Tuning an antibody against a bacterial carboxylase subunit

The target is a bacterial protein annotated as the ATPase subunit of phosphoribosylaminoimidazole carboxylase, and the sequence used here may be just one domain of it. The site consists mostly of loops, where a stretch of proline, glycine and aromatic residues is bordered by charged side chains.

Target sequence: MADITVKNLFDGIPESLAEEKIDGLLETSAFRVERIVSRGQASPPGYWYDQEEQEWVLLLSGSAGLKFFGQDALTILKPGDSLLIPAHARHRVEWTDPAQDTVWLAFFFSG

The binder is an antibody Fv, which starts as: VH: QLQLQESGPGLVKPSETLTLTCTVSGGSISTKDVEWVWIRQPPGKGLEWIGHIFNLESTEYNPSLKSRVTVSVDTSKNQFSLKLNSVAATDTALYYCARIDPEKTGDAFDIWGQGTLVTVSS VL: QSALTQPASVSGSPGQSITISCTGTSSLIKRGNNVSWYQQHPGKAPELMIYKVSERPSGVSDRFSGSKSGNTASLTISGLQAEDEADYYCSSEDRNLGHVFGGGTKLTVL

Co-folded model of the target and the binder:
């Protein structure tokens, strides 16, 4: 019988977080899943995500502001918010909450 | 029509500061979301990104050079500049300025200056 | 040592096709931002040949094409001509390293 273990996405977060922590949770040929932990990190100046994969992302804790290329207003995320980022929808993280952990769950898939 | 031209000294002594200026013509340095970029190429070697300024406000630098580099903008002159402190022989290179316009080419350097050779020598 | 690896040299005969590879990490190629390619003739500034993996700027011959698969991007030049003899660089942007260039590939047309 395969060993079945329970894992908690709020576990294993370092006290010092100089850069975002990205953990691969699951990967198949069809999709991959990541946990991302931020604490005040944002996209570097001039950096835009422009992914071939679609990304469904859920914010589990914290808060963040996303900017999509060509839009003036930020997309503000709070816990429980999710969105689908289409392939090649250029975006950047303008800010994440510096006072608490922002925990993201992201699904990446093609098609 | 947009053109970039580097200017500055061709010779700099070791331990001194290299200052280069890139003049933008045929367009505005204030264009939204554009990166104004410095890149160098040591003689006979490859290209190396030095750093850039984004939206006239924020800078990002190559981690290997970050402690010695400053990029700045003078909007009144339609120019941006590179300052590289404490130069050594290994900083001898052709220096290029370049532009990224994400609306046109995403993160590609679509316009380049002609390059200016800087030699670090006693 | 660059985080993007290119062969040091490639060669081909006039009229043939060649491919130049650019291999990097997932964050640079597979899952990262777009890949661009630059041509540099001796004594000249680099010129953008391909952006967003496979797009050509206005004025670049359709003999130049780009693609990627996994962690490898490729520039293909068909119908080789003498003027294609040059150095070729790939580039991508990493969140932590910034803009990265490959080490360059010298193309010789024999």

Antibody residues carry the prefix VH or VL, and residues without one belong to the target. Numbering runs sequentially along each chain and follows no antibody scheme. All structures and outcomes here come from a predictive model, so real binding may differ.

What happens when VH E103L in CDR-H3 is paired with VL N33W in CDR-L1? The candidate ranks far lower than the start, and the model cannot place it reliably on the target. VH E103 originally rests against target F69, while VL N33 only grazes Y47 and D50. Losing the charge could be the trouble, as could fitting a bulky tryptophan, but the two effects cannot be separated.

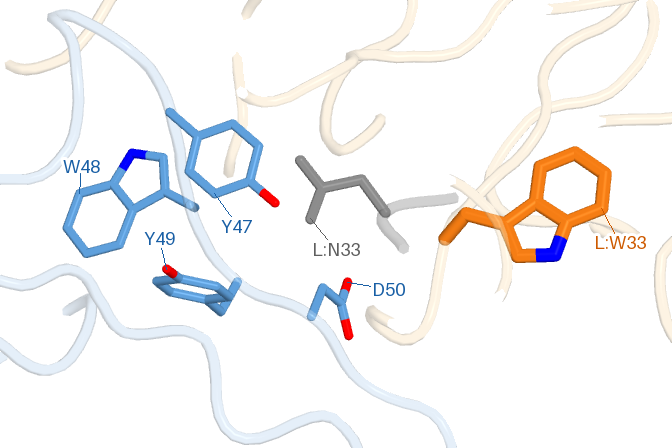
VL N33W overlaid on the earlier pose near target Y47, W48, Y49 and D50, with the old side chain gray, the new one orange and target residues blue. These views use one predicted model apiece and draw its polar contacts as dashes; some don't hold up in repeat predictions, and the text doesn't count them.

How does VH F54T in CDR-H2 fare? It is predicted to weaken binding sharply. The phenylalanine lies against target P45 and G46, and with threonine no dependable complex emerges. Proline and glycine offer a good surface for a flat aromatic ring, which a short, branched side chain probably cannot cover.

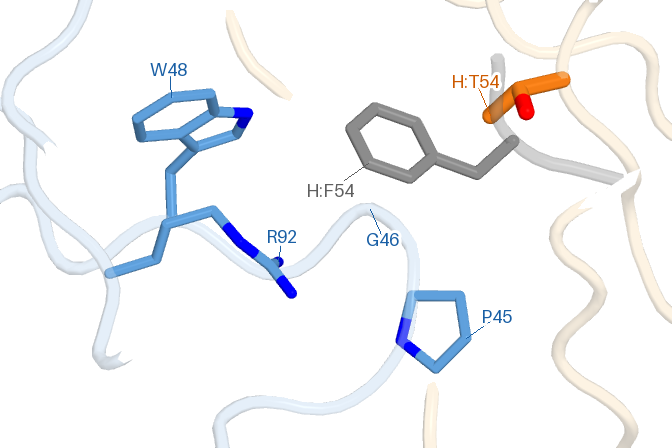
VH F54T overlaid on the earlier pose, with target P45, G46 and W48.

Does VL N33D make a difference? It ranks about level with the start and is not kept. Where asparagine made only glancing contact, aspartate packs against and hydrogen bonds to target H88. Backbone hydrogen bonds also link it to D50, and VL R31 to E52. However, its negative charge sits near those same two acidic residues, which may cancel the gains.

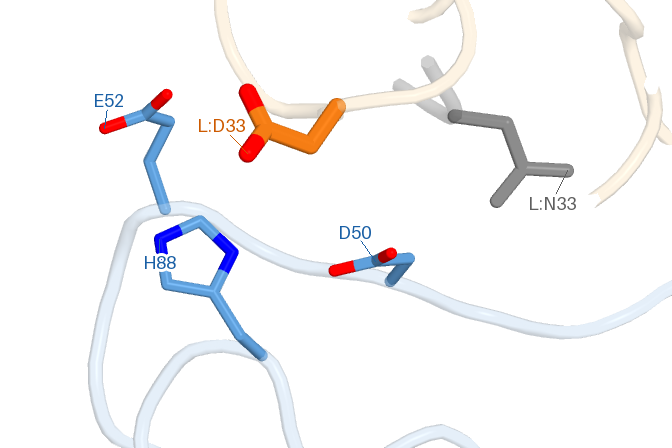
VL N33D with target D50, E52 and H88, the earlier binder overlaid on the new pose.

What about VH H52T in CDR-H2 together with VL R31W in CDR-L1? This candidate underperforms badly in silico, and its position on the target is uncertain. In the starting design, VH H52 hydrogen bonds to the backbone of target P45. VL R31 forms a salt bridge with E27 while lying against the like-charged R32. Either swap, or both, could be responsible.

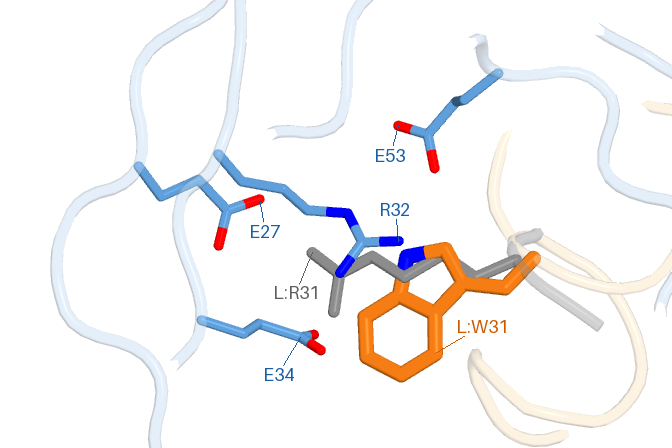
VL R31W overlaid on the earlier pose, with target E27, R32, E34 and E53.

What does VL R95K, an exchange of positive side chains in CDR-L3, do? It is predicted to strengthen binding, and the candidate becomes the best design so far. Lysine keeps the salt bridge to target E20, the hydrogen bond to Y49 and the packing against P44 and Y47, giving up only the packing against Y49. Its smaller tip may fit more comfortably, though the contacts alone do not explain the gain.

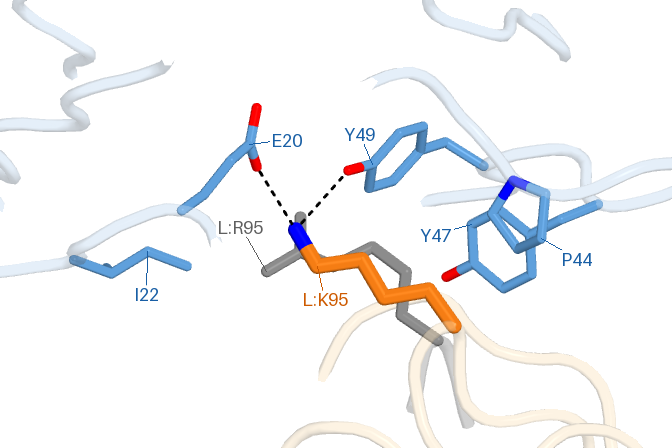
VL R95K among target E20, P44, Y47 and Y49.

With that lysine carried forward, how does VH S58I in CDR-H2 do? It gives a much poorer predicted binder, with no trustworthy placement. The serine sits against target P45. Isoleucine might seem a natural partner for proline, but its branched bulk may crowd a spot that VH H52, F54 and E60 also touch.

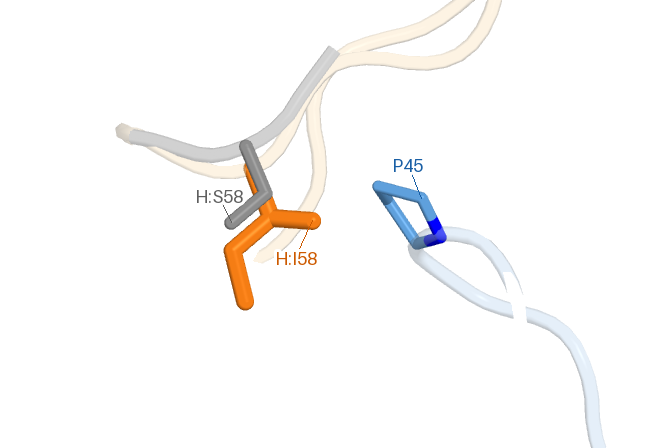
VH S58I overlaid on the earlier pose beside target P45.

What comes of adding a side chain in CDR-H3 with VH G106T? Predicted binding is essentially unchanged, so the glycine stays. Threonine packs against target R90, which glycine only brushes, and VL K52 no longer sits close to that like charge. Both changes look helpful, yet they bring no clear advantage.

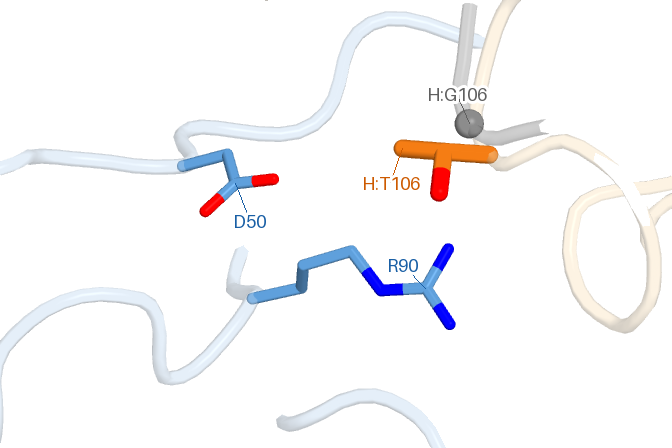
VH G106T with target D50 and R90.

How does the design respond to VH D33T in CDR-H1? The swap is predicted to impair binding severely, leaving no convincing complex. In the best design so far, this aspartate only skims target W48 and F69, so direct contacts do not account for the loss. It may help hold its loop in shape.

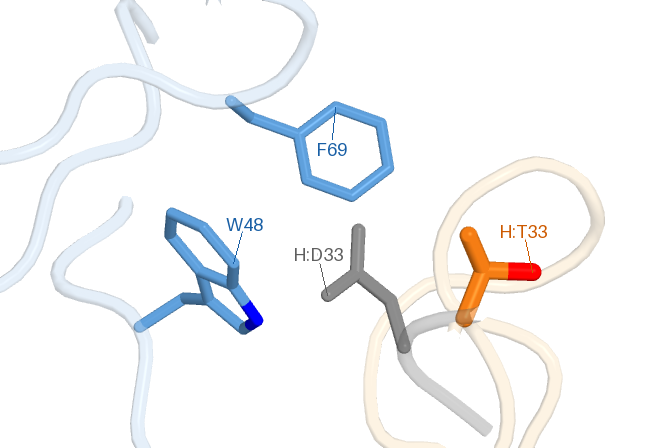
VH D33T overlaid on the earlier pose, with target W48 and F69.

What if VL E93V puts a hydrophobic residue into CDR-L3? The candidate ranks far lower. The glutamate lies against target Y47, whereas the valine version cannot be positioned with any certainty. Valine is both shorter and uncharged, so either reach or polarity could be what is missing.

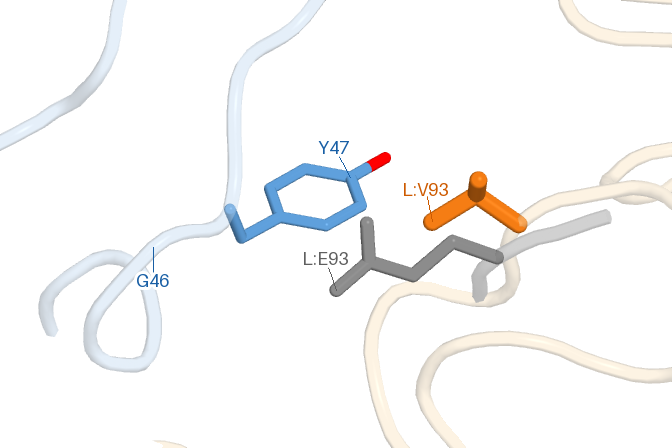
VL E93V with target G46 and Y47.

What is the effect of VH H52Q? It underperforms by a wide margin in silico. Glutamine could in principle replace the histidine's hydrogen bond to the backbone of target P45, but the model settles on no reliable arrangement. The ring's shape may matter as much as its polarity, which would also fit the earlier candidate containing VH H52T.

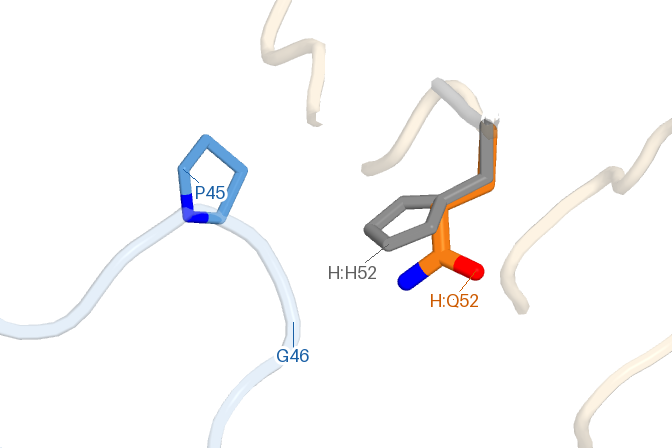
VH H52Q overlaid on the earlier pose, with target P45 and G46.

And what does an aromatic side chain bring, with VL E93Y? It makes a far poorer predicted binder. The glutamate's contact with target Y47 again gives way to an uncertain complex. Since small valine and large tyrosine fare alike, the position probably depends on glutamate's charge or its slim, flexible shape.

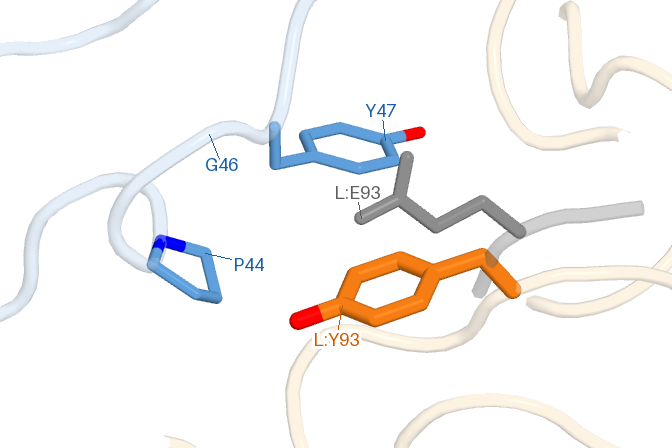
VL E93Y with target P44, G46 and Y47.

How do VH P102H in CDR-H3 and VL R31S in CDR-L1 work together? They are predicted to improve binding, and both are carried forward. Histidine retains the proline's packing against target F69 and its backbone hydrogen bond to R90, then adds packing against W48 and a hydrogen bond to the backbone of G46.

The serine removes a positive charge from beside target R32 and makes a backbone hydrogen bond with E52. Elsewhere, VH D33 now rests on F69 and VL N33 gains a hydrogen bond to D50. Added contacts and reduced repulsion are both plausible causes, so neither swap can take the credit alone.

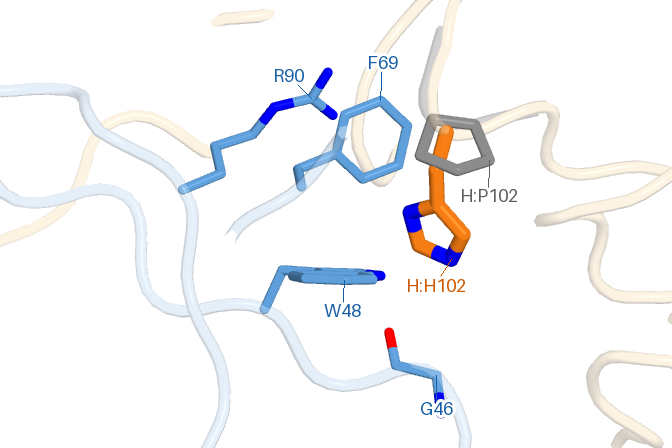
VH P102H with target G46, W48, F69 and R90.

How does VH S58I behave in this new background? Once more it ranks far below the best design so far. Serine's contact with target P45 is traded for a complex the model cannot pin down, which supports the idea that this position needs something small or polar.

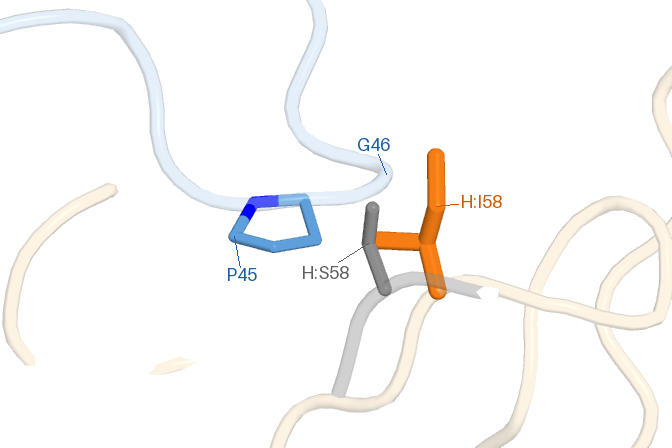
VH S58I beside target P45 and G46.

What does one extra hydroxyl do, in VH F54Y? The candidate outperforms the best design so far in silico and takes its place. Tyrosine preserves the ring's packing against target P45 and G46 and adds a hydrogen bond to W48. Taken with the threonine result, this suggests that the ring provides the fit and the hydroxyl builds on it.

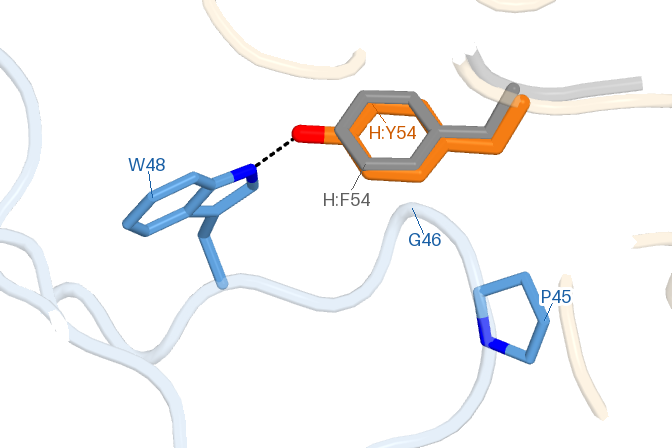
VH F54Y with target P45, G46 and W48.

What happens when VH H102E places an acid near target R90? It is predicted to weaken binding, so the histidine stays. Glutamate keeps the packing against W48 and F69 and the backbone hydrogen bond to R90. It even gains a salt bridge with R90, which is no longer close to VL K52. But the hydrogen bond to the G46 backbone disappears, and that bond, or the fit of the ring, seems to be worth more than the charge pair.

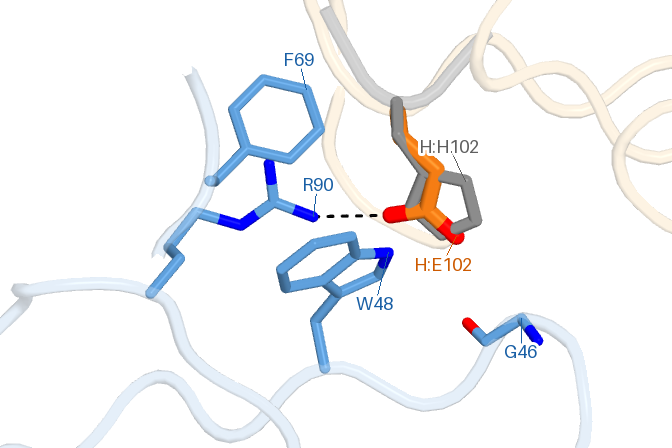
VH H102E with target G46, W48, F69 and R90.

The best design overall combines VH F54Y and P102H with VL R31S and R95K. It ranks far higher than the start, and its interface is predicted with confidence.

Final sequence: VH: QLQLQESGPGLVKPSETLTLTCTVSGGSISTKDVEWVWIRQPPGKGLEWIGHIYNLESTEYNPSLKSRVTVSVDTSKNQFSLKLNSVAATDTALYYCARIDHEKTGDAFDIWGQGTLVTVSS VL: QSALTQPASVSGSPGQSITISCTGTSSLIKSGNNVSWYQQHPGKAPELMIYKVSERPSGVSDRFSGSKSGNTASLTISGLQAEDEADYYCSSEDKNLGHVFGGGTKLTVL

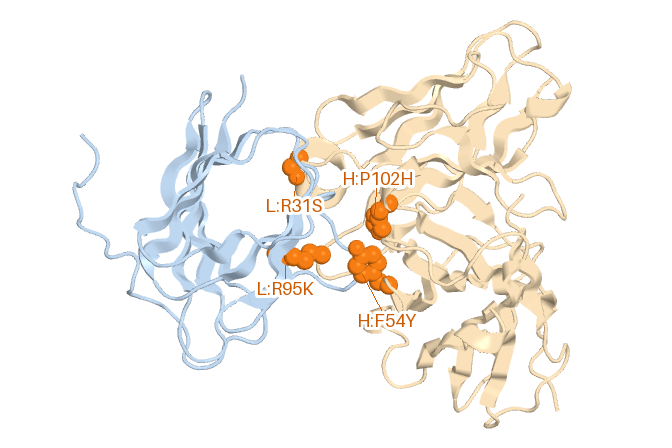
The whole final complex, with the target pale blue, the binder pale orange and side chains that differ from the start as orange spheres.

The predictions favor a binder that closely follows the target loop from P44 to D50. In VH, that means an aromatic ring at 54, preferably tyrosine, histidines at 52 and 102 to hydrogen bond with the loop's backbone, a small serine at 58 and aspartate at 33. In VL, they favor glutamate at 93 against target Y47, and lysine at 95 reaching E20 and Y49. Serine at VL 31 is supported only in combination with VH H102.

The swaps to avoid, by the same predictions, are those that remove the rings at VH 52 or 54, add branched bulk at VH 58, or replace the acids at VH 33 and VL 93. Extra contacts around target H88 and R90 bring no predicted gain in these candidates, and even a salt bridge there is a poor trade for the histidine that reaches the central loop.